# Mutations in an antibody Fv against a disulfide oxidoreductase

Target, a disulfide oxidoreductase: MDQVTRDMTIMEVVNKHPQCIRVFYQHGLFCIGCSVAYRETVEQGAAAHGIEVEQLMRELNQAAGDKPGS

Starting Fv, with heavy (H:) and light (L:) chains each numbered sequentially: VH: EVKLEESGGGLVQAGGSMKLSCVASGFTFSDYFFNWVRQSPEKGLEWVAEIRSKSDSYATHYAESVKGRFSISRDDSRSTVYLQMNNLRAEDTGIYYCTRALQKGQRTMGYWGQGTSVTVSS VL: DIVLTQSPASLAVSPGQRATISCRPSESAGEDTFTLMNWFQQKPGQPPKLLIYANFLRASGVPARFTGSGSGTDFSLNIHPMEEDDIAMYFCQQEQEGLFTFGGGTKLEIK

Folding the sequences together gives this model.
Amino acid sequence: MDQVTRDMTIMEVVNKHPQCIRVFYQHGLFCIGCSVAYRETVEQGAAAHGIEVEQLMRELNQAAGDKPGS
Amino acid sequence: EVKLEESGGGLVQAGGSMKLSCVASGFTFSDYFFNWVRQSPEKGLEWVAEIRSKSDSYATHYAESVKGRFSISRDDSRSTVYLQMNNLRAEDTGIYYCTRALQKGQRTMGYWGQGTSVTVSS
Amino acid sequence: DIVLTQSPASLAVSPGQRATISCRPSESAGEDTFTLMNWFQQKPGQPPKLLIYANFLRASGVPARFTGSGSGTDFSLNIHPMEEDDIAMYFCQQEQEGLFTFGGGTKLEIK
Repeated sequence: MDQVTRDMTIMEVVNKHPQCIRVFYQHGLFCIGCSVAYRETVEQGAAAHGIEVEQLMRELNQAAGDKPGS
Repeated sequence: EVKLEESGGGLVQAGGSMKLSCVASGFTFSDYFFNWVRQSPEKGLEWVAEIRSKSDSYATHYAESVKGRFSISRDDSRSTVYLQMNNLRAEDTGIYYCTRALQKGQRTMGYWGQGTSVTVSS
Repeated sequence: DIVLTQSPASLAVSPGQRATISCRPSESAGEDTFTLMNWFQQKPGQPPKLLIYANFLRASGVPARFTGSGSGTDFSLNIHPMEEDDIAMYFCQQEQEGLFTFGGGTKLEIK
């Protein structure tokens, strides 16, 4: 069951699924107040960094299934 | 191995100026954001200034306590970060650390140098 | 400006027991902002060392006995089991847009 959709903003994803922040960090997509605006959607951030959105979505939804803090 | 080496500290009179340097090695310097953080017994750890990489247009930010007096800069060709400190005050006394971000294009302070001591005498 | 209040200022814990350090921001982040809590360890004569970032992620090489938790205005660092090597100062730090703020520190000792 996909808990993260490509239309969600990066901020929305991290607020709902804090463990996803590791995935965004690994791809350079999360930086508070940086030019990579976490207010962009997941799809927009992927496009801006040349990341295949389907791969990112799989990683995010896998992380969203993990318990916070683990 | 990530290495950060601060220098340029010492004794300076209030109202004076001083320039700190942080020479970096062991990574692609141009990819990373840097900060200066100072520490004193009375104030503890205090963030001073941030400089970002080309990915964020080399943006700079300053703590309110140093705005207008301090200037952070970088020279990517020399792998060096600088802190120009003007109109120094006694409360600027402390150990000044250079920090590199944990990940490229991000802000979390992942690596710290050993620090350089600044003493501002009245 | 946000102030981070750490408590206690000093804590003595027996080896094998749990140490808990609290960090309380004076305000929670607004709806249109996001903040992250980090934790640093500092031993005498050394610079701070990153332990926990992004509220709960352990930095490379940090043992699993260090855990970060919390949200909003109530964050904590837990050390369990406490070891003698953990004697140090501990600082929380909040990342904000264009700003970093440090807590005042907590001294952790062997009881």

Nothing here was measured; structures and outcomes alike are computed predictions.

## H:S55Q, H:D56E, H:Q103K and H:Q106L

In CDR-H2, H:Ser55 grazed the target's Ser35 (target residues carry no prefix), while H:Asp56 lay against Cys34 and hydrogen-bonded to Ser35. In CDR-H3, H:Gln103 grazed Tyr25, and H:Gln106 rested on Tyr25 and bonded to the Phe30 backbone. Introduced into the starting design, the four mutations produced a predicted gain in binding and were carried forward.

H:Glu56 kept the Ser35 bonds, H:Lys103 reached Gln26, and H:Leu106 covered Tyr25 and Gly28, while H:Gln55 made no lasting contact. Elsewhere, H:Phe33 gained Cys31 and H:Thr108 lost its bond to Tyr25. Leucine may suit the aromatic ring, but no mutation was tested alone.

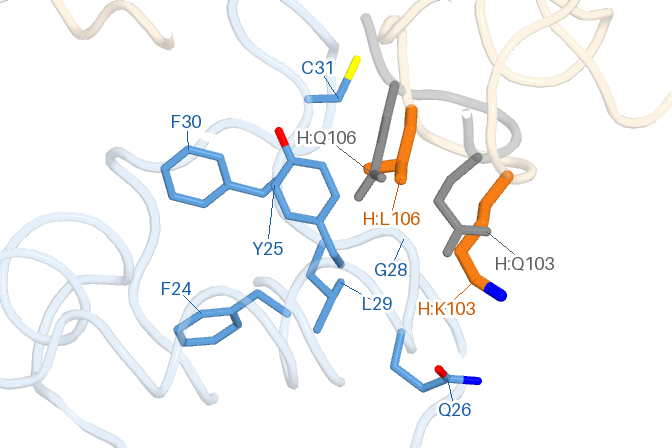
H:Q106L and H:Q103K near Tyr25, Gln26 and Gly28, with old side chains gray, new ones orange and target residues blue. Here and below, any dashes link polar atoms that lie close in one sampled model; the description keeps to bonds found in a majority of the models.

## H:G105A and L:Y53W

H:Gly105 in CDR-H3 brushed Gly28 and Cys31, and the framework residue L:Tyr53 leaned on Tyr25. Relative to the best design so far, enlarging both made the predicted interaction much weaker. The variant could not be placed reliably on the target, so crowding at either site is only a guess.

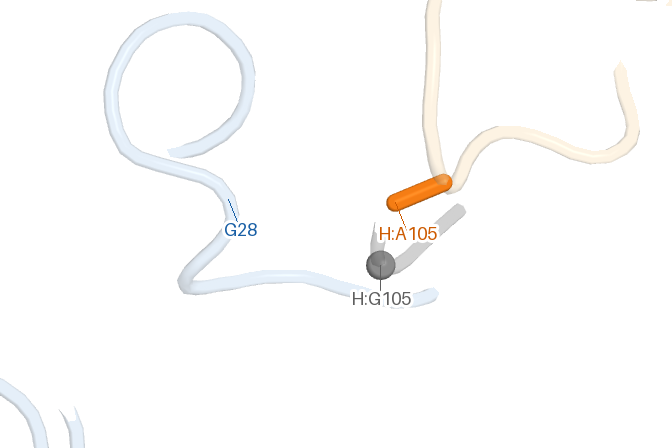
H:G105A beside the target's Gly28.

## H:E56Y, L:E31Q, L:L36V and L:E95D

H:Glu56 held Cys34 and Ser35. In CDR-L1, L:Glu31 skimmed Met11 and L:Leu36 sat among Ile21, Tyr25, Phe30 and Ile32, while L:Glu95 in CDR-L3 just reached Tyr25 and Ile32. This variant's predicted engagement with the target faded sharply, and it was dropped.

No dependable arrangement emerged. Losing the H:Glu56 carboxylate, a good hydrogen-bond acceptor, is one possible cause.

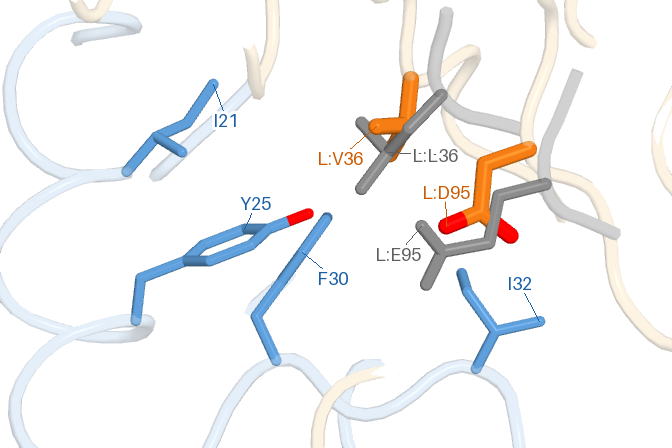
L:L36V and L:E95D with Ile21, Tyr25, Phe30 and Ile32.

## H:G105Y and L:Y53E

This pair put a ring on the glycine beside Gly28 and Cys31 and replaced the tyrosine against Tyr25 with an acid. Compared with the best design so far, the binder showed a large loss of predicted affinity. Its placement was uncertain, but the loop may need glycine's small size or flexibility, and a carboxylate is a poor substitute for aromatic packing.

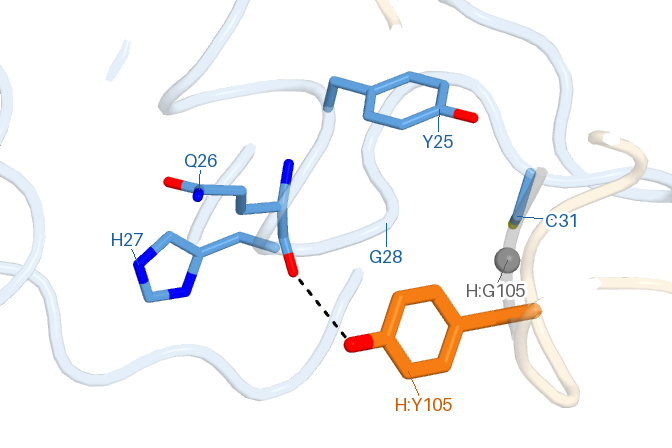
H:G105Y near Tyr25, Gly28 and Cys31.

## L:L36R and L:L57R

Arginine replaced both L:Leu36, in the hydrophobic patch around Tyr25 and Ile32, and L:Leu57 of CDR-L2, which touched Ile21 and Arg22. Predicted recognition of the target was far poorer than in the best design so far. The model gave no trustworthy contacts, though burying one positive charge and setting another beside Arg22 could both be costly.

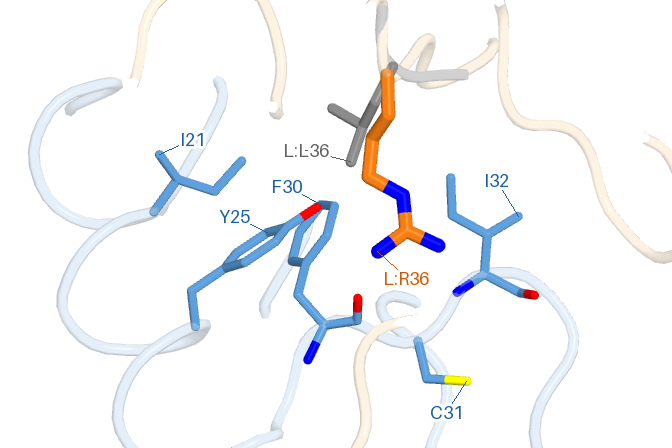
L:L36R, overlaid on the earlier design's pose, with Ile21, Tyr25, Phe30 and Ile32.

## L:L36V and L:F56D

Here L:Leu36 was shortened within the same patch, and L:Phe56 of CDR-L2, which lay on Pro18 and Ile21, became aspartate. Introduced into the best design so far, the pair produced a large predicted gain in binding and was kept.

L:Asp56 formed a salt bridge with Arg22. L:Val36 retained Tyr25 and Ile32 but gave up Ile21 and Phe30, and L:Phe34 lost Met11. The new charge pair is an appealing explanation, although its share cannot be separated from the valine's. Valine was evidently acceptable here, suggesting that the earlier loss involving L:L36V depended on its companions.

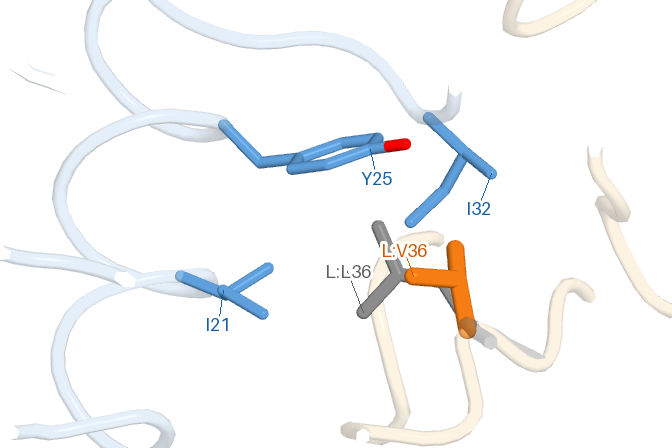
L:L36V with Ile21, Tyr25 and Ile32, the old binder overlaid on the new pose.

## L:E95V and L:E97D

In CDR-L3, L:Glu95 now touched and hydrogen-bonded to Tyr25, and L:Glu97 rested on Gly33. Relative to the best design so far, these mutations made the modelled interaction much weaker. No convincing complex was found. Valine's side chain cannot hydrogen-bond, and the shorter aspartate may have fallen short of Gly33.

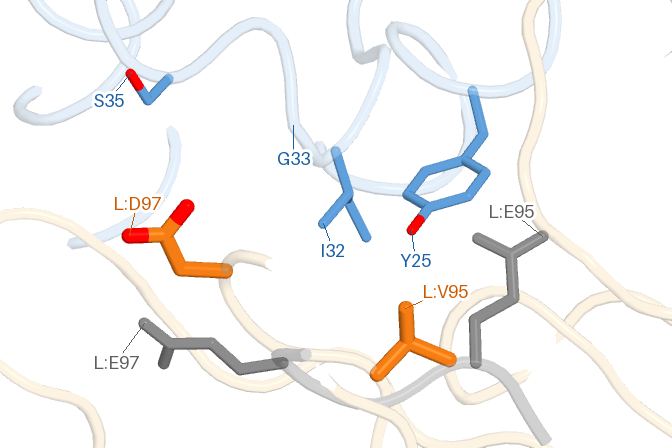
L:E95V and L:E97D with Tyr25, Ile32 and Gly33.

## H:R52L, H:L106G, H:T108L and L:Y53N

H:Arg52 in CDR-H2 bonded to the Gly33 backbone. H:Leu106 and L:Tyr53 both pressed against Tyr25, which H:Thr108 only grazed. The variant's predicted engagement fell steeply.

Its position on the target was unresolved. Removing a hydrogen-bond donor while stripping cover from Tyr25 could account for the loss.

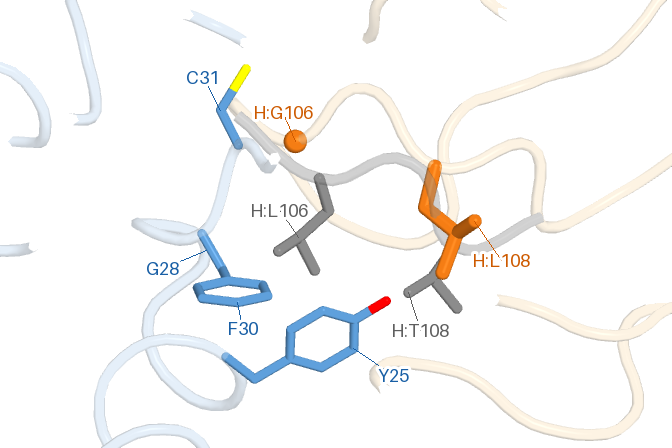
H:L106G and H:T108L near Tyr25 and Gly28.

## L:F34L

L:Phe34 in CDR-L1 lay at this stage against Pro18 and Ile21. Compared with the best design so far, the binder carrying leucine showed a gain in predicted affinity, and the mutation was adopted.

L:Leu34 met Val14 and Ile32 instead, while L:Glu95 lost its packing against Tyr25 but kept the hydrogen bond. This gain belongs to a single mutation, perhaps because a smaller, still hydrophobic side chain fitted those aliphatic residues more comfortably.

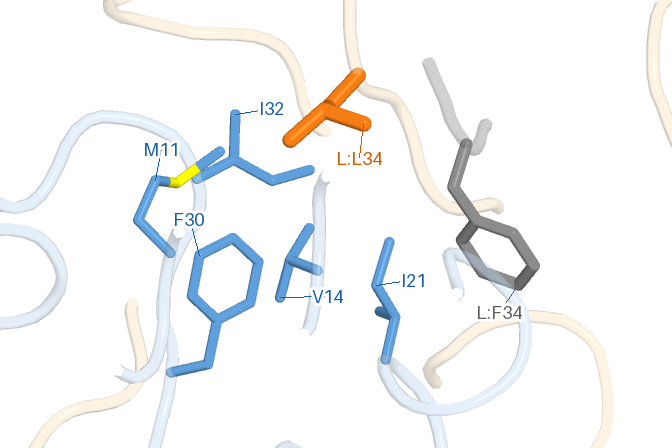
L:F34L with Val14, Ile21 and Ile32, the old binder overlaid on the new pose.

## H:E56V, H:G105Y, L:V36Y and L:D56E

H:Glu56 bonded to Ser35 and the Val36 backbone, and H:Gly105 skirted Gly28, Phe30 and Cys31. L:Val36 touched Tyr25 and Ile32, and L:Asp56 paired with Arg22. With all four replaced, predicted recognition was far poorer than in the best design so far.

The new contacts could not be assigned. The lost heavy-chain carboxylate and the two added rings are all plausible causes.

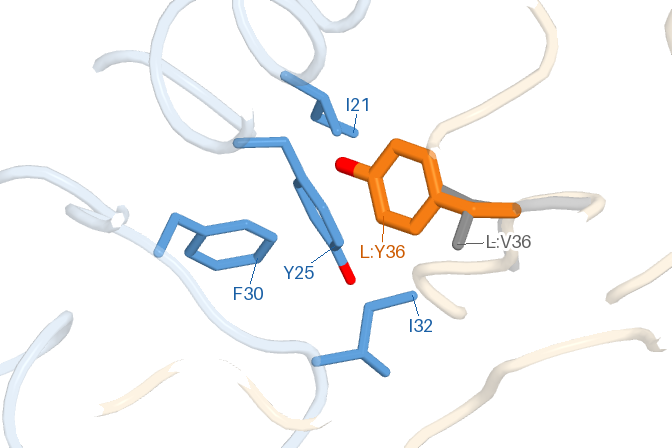
L:V36Y, overlaid on the earlier design's pose, with Ile21, Tyr25, Phe30 and Ile32.

## H:E56R

H:Glu56 lay against Cys34 and Ser35, bonding to the Ser35 side chain and the backbone of Ser35 and Val36. Introduced alone into the best design so far, arginine produced a large predicted loss in binding.

H:Arg56 touched Val36 but made none of those bonds. Ser35 and Val36 begin a helical stretch, where exposed backbone amides typically favor an acceptor. Arginine, a positively charged donor, probably could not fill that role.

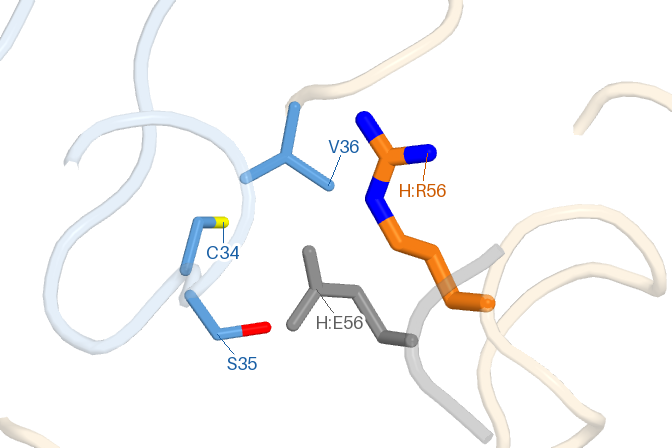
H:E56R with Cys34, Ser35 and Val36.

## H:E56S, H:G105F, H:L106M and L:E97Q

This variant changed the same glutamate, the glycine near Cys31, the leucine over Tyr25 and Gly28, and L:Glu97 on Gly33. Its predicted engagement with the target weakened greatly.

H:Ser56 had no stable contact, while H:Phe105 and L:Gln97 only skimmed the target. H:Met106 preserved the leucine's contacts, and Cys34 met H:Arg107 in place of H:Phe33. The missing bonds to Ser35 and Val36 are a likely contributor, as with H:E56R.

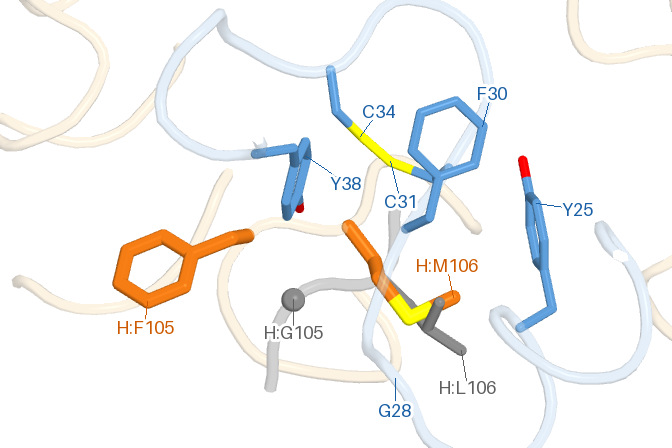
H:L106M and H:G105F with Tyr25, Gly28, Cys31 and Cys34.

## H:E56D and L:D56F

Two starting residues returned, replacing the glutamate at Ser35 and Val36 and the aspartate paired with Arg22. Compared with the best design so far, this binder showed a large loss of computed affinity.

The binder shifted. H:Asp56 merely brushed Cys34, and L:Phe56 exchanged the salt bridge for Pro18, Ile21 and Gly69. L:Val36 and L:Glu95 let go of Tyr25, and new light-chain contacts with Ile21, Tyr38 and Arg39 apparently did not compensate. Because H:Asp56 had bonded to Ser35 in the starting design, its shorter reach is unlikely to be the whole explanation.

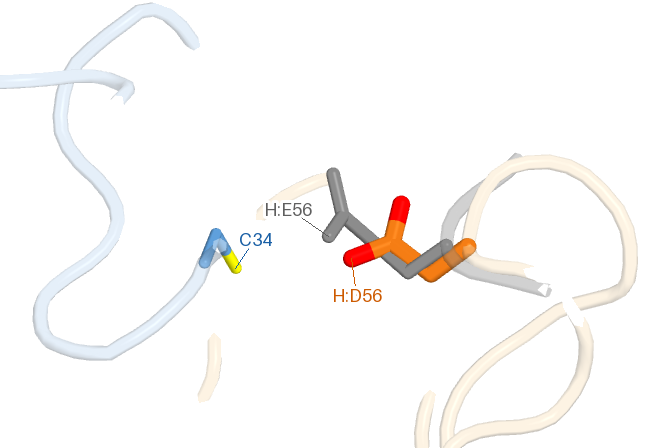
H:E56D beside Cys34, the old binder overlaid on the new pose.

## H:K104T

H:Lys104 in CDR-H3 made only glancing contact with Gly28 and His49. With threonine there, predicted recognition was about equal to that of the best design so far, which was retained. H:Thr104 still grazed His49, suggesting that neither side chain contributed much.

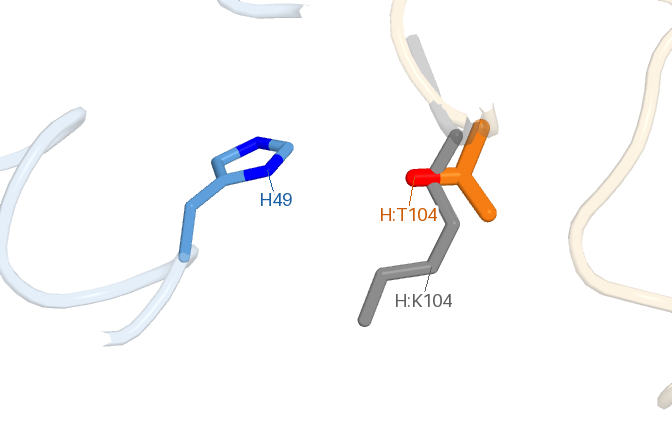
H:K104T beside His49.

## L:L99R

L:Leu99 in CDR-L3 had no consistent contact with the target. Introduced into the best design so far, arginine produced essentially no net change in predicted binding and was not kept. It also stayed clear of the target, which probably explains why the charge was tolerated.

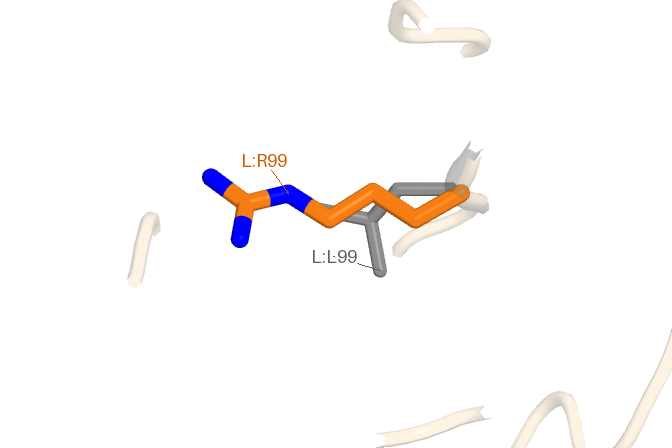
L:L99R, with no target residue near enough to draw.

## H:G105V, H:L106H, H:R107F and L:E95D

H:Gly105 and H:Leu106 faced the stretch from Tyr25 to Cys31, H:Arg107 lay on Cys31 and bonded to the Ile32 backbone, and L:Glu95 bonded to Tyr25. Relative to the best design so far, the mutations made the predicted interaction much weaker.

No reliable geometry was obtained. Phenylalanine lacks arginine's donors, aspartate may not have reached Tyr25, and valine may have strained the loop.

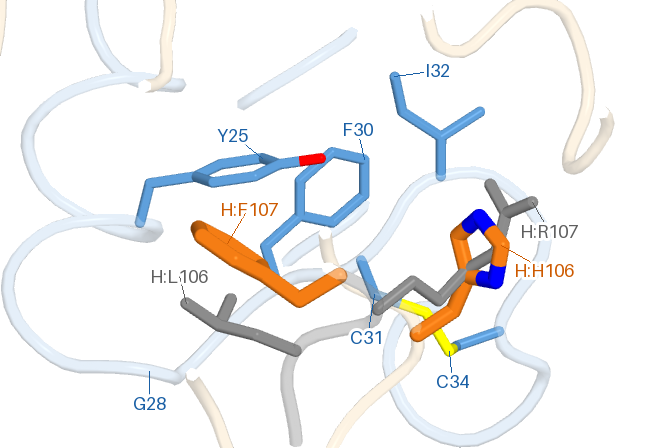
H:L106H and H:R107F, overlaid on the earlier design's pose, with Tyr25, Gly28, Cys31 and Ile32.

## H:R52K, H:K104Y, L:L34R and L:V36L

H:Arg52 bonded to the Gly33 backbone and H:Lys104 sat at the rim near His49. L:Leu34 and L:Val36 shared Ile32 and touched Val14 and Tyr25, respectively. The variant's predicted engagement faded sharply.

The binder adopted a different orientation. H:Lys52 kept the Gly33 bond, but H:Tyr104 moved onto Ile21, Arg22 and Ile32, while L:Arg34 and L:Leu36 ended up around the target's Val36. Arginine may have been unwelcome in the hydrophobic patch, though its effect was not isolated.

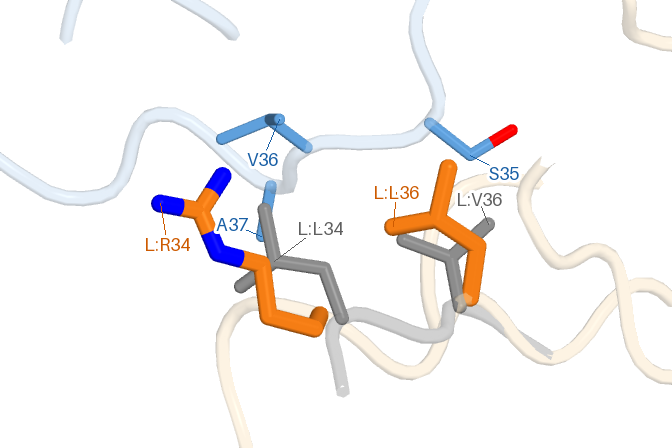
L:V36L and L:L34R with Ser35, Val36 and Ala37, the old binder overlaid on the new pose.

## The resulting design and what the target favors

The best design overall was the L:F34L variant: VH: EVKLEESGGGLVQAGGSMKLSCVASGFTFSDYFFNWVRQSPEKGLEWVAEIRSKQESYATHYAESVKGRFSISRDDSRSTVYLQMNNLRAEDTGIYYCTRALKKGLRTMGYWGQGTSVTVSS VL: DIVLTQSPASLAVSPGQRATISCRPSESAGEDTLTVMNWFQQKPGQPPKLLIYANDLRASGVPARFTGSGSGTDFSLNIHPMEEDDIAMYFCQQEQEGLFTFGGGTKLEIK

It combined H:S55Q, H:D56E, H:Q103K, H:Q106L, L:F34L, L:L36V and L:F56D. It was predicted to bind far better than the starting Fv, and its interface was modelled with confidence.

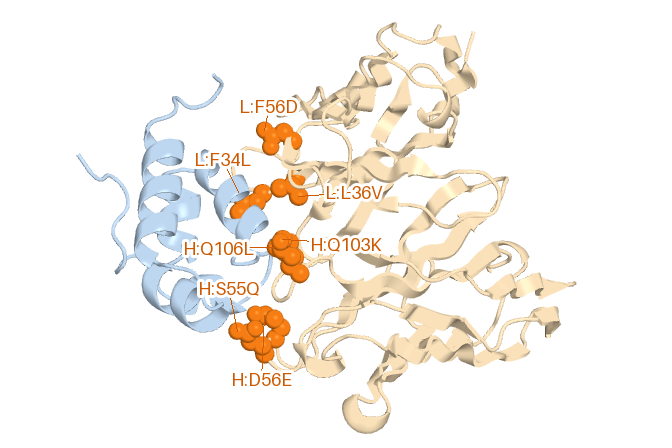
The final complex, with the target pale blue, the binder pale orange and side chains that differ from the start as orange spheres.

The predictions favor two well-placed acids, H:Glu56 at Ser35 and Val36 and L:Asp56 opposite Arg22, though only the first was probed alone. They favor modest aliphatic side chains, L:Leu34 and L:Val36, around Ile32. The preferred design surrounded Tyr25 with the largely nonpolar H:Leu106, L:Val36, L:Tyr53, L:Ala54 and L:Leu57, and gave it a hydrogen-bond partner in L:Glu95. H:Arg52, H:Lys103 and H:Arg107 bonded to the backbone at Gly33, Gln26 and Ile32, respectively, so donors appear to suit those positions.

The predictions argue most directly against arginine in place of H:Glu56. They also discourage enlarging H:Gly105, replacing L:Tyr53 or L:Glu95, and putting arginine into the hydrophobic patch, although these changes were only tried in combination. H:Lys104 and L:Leu99 each accepted one substitution with little predicted effect.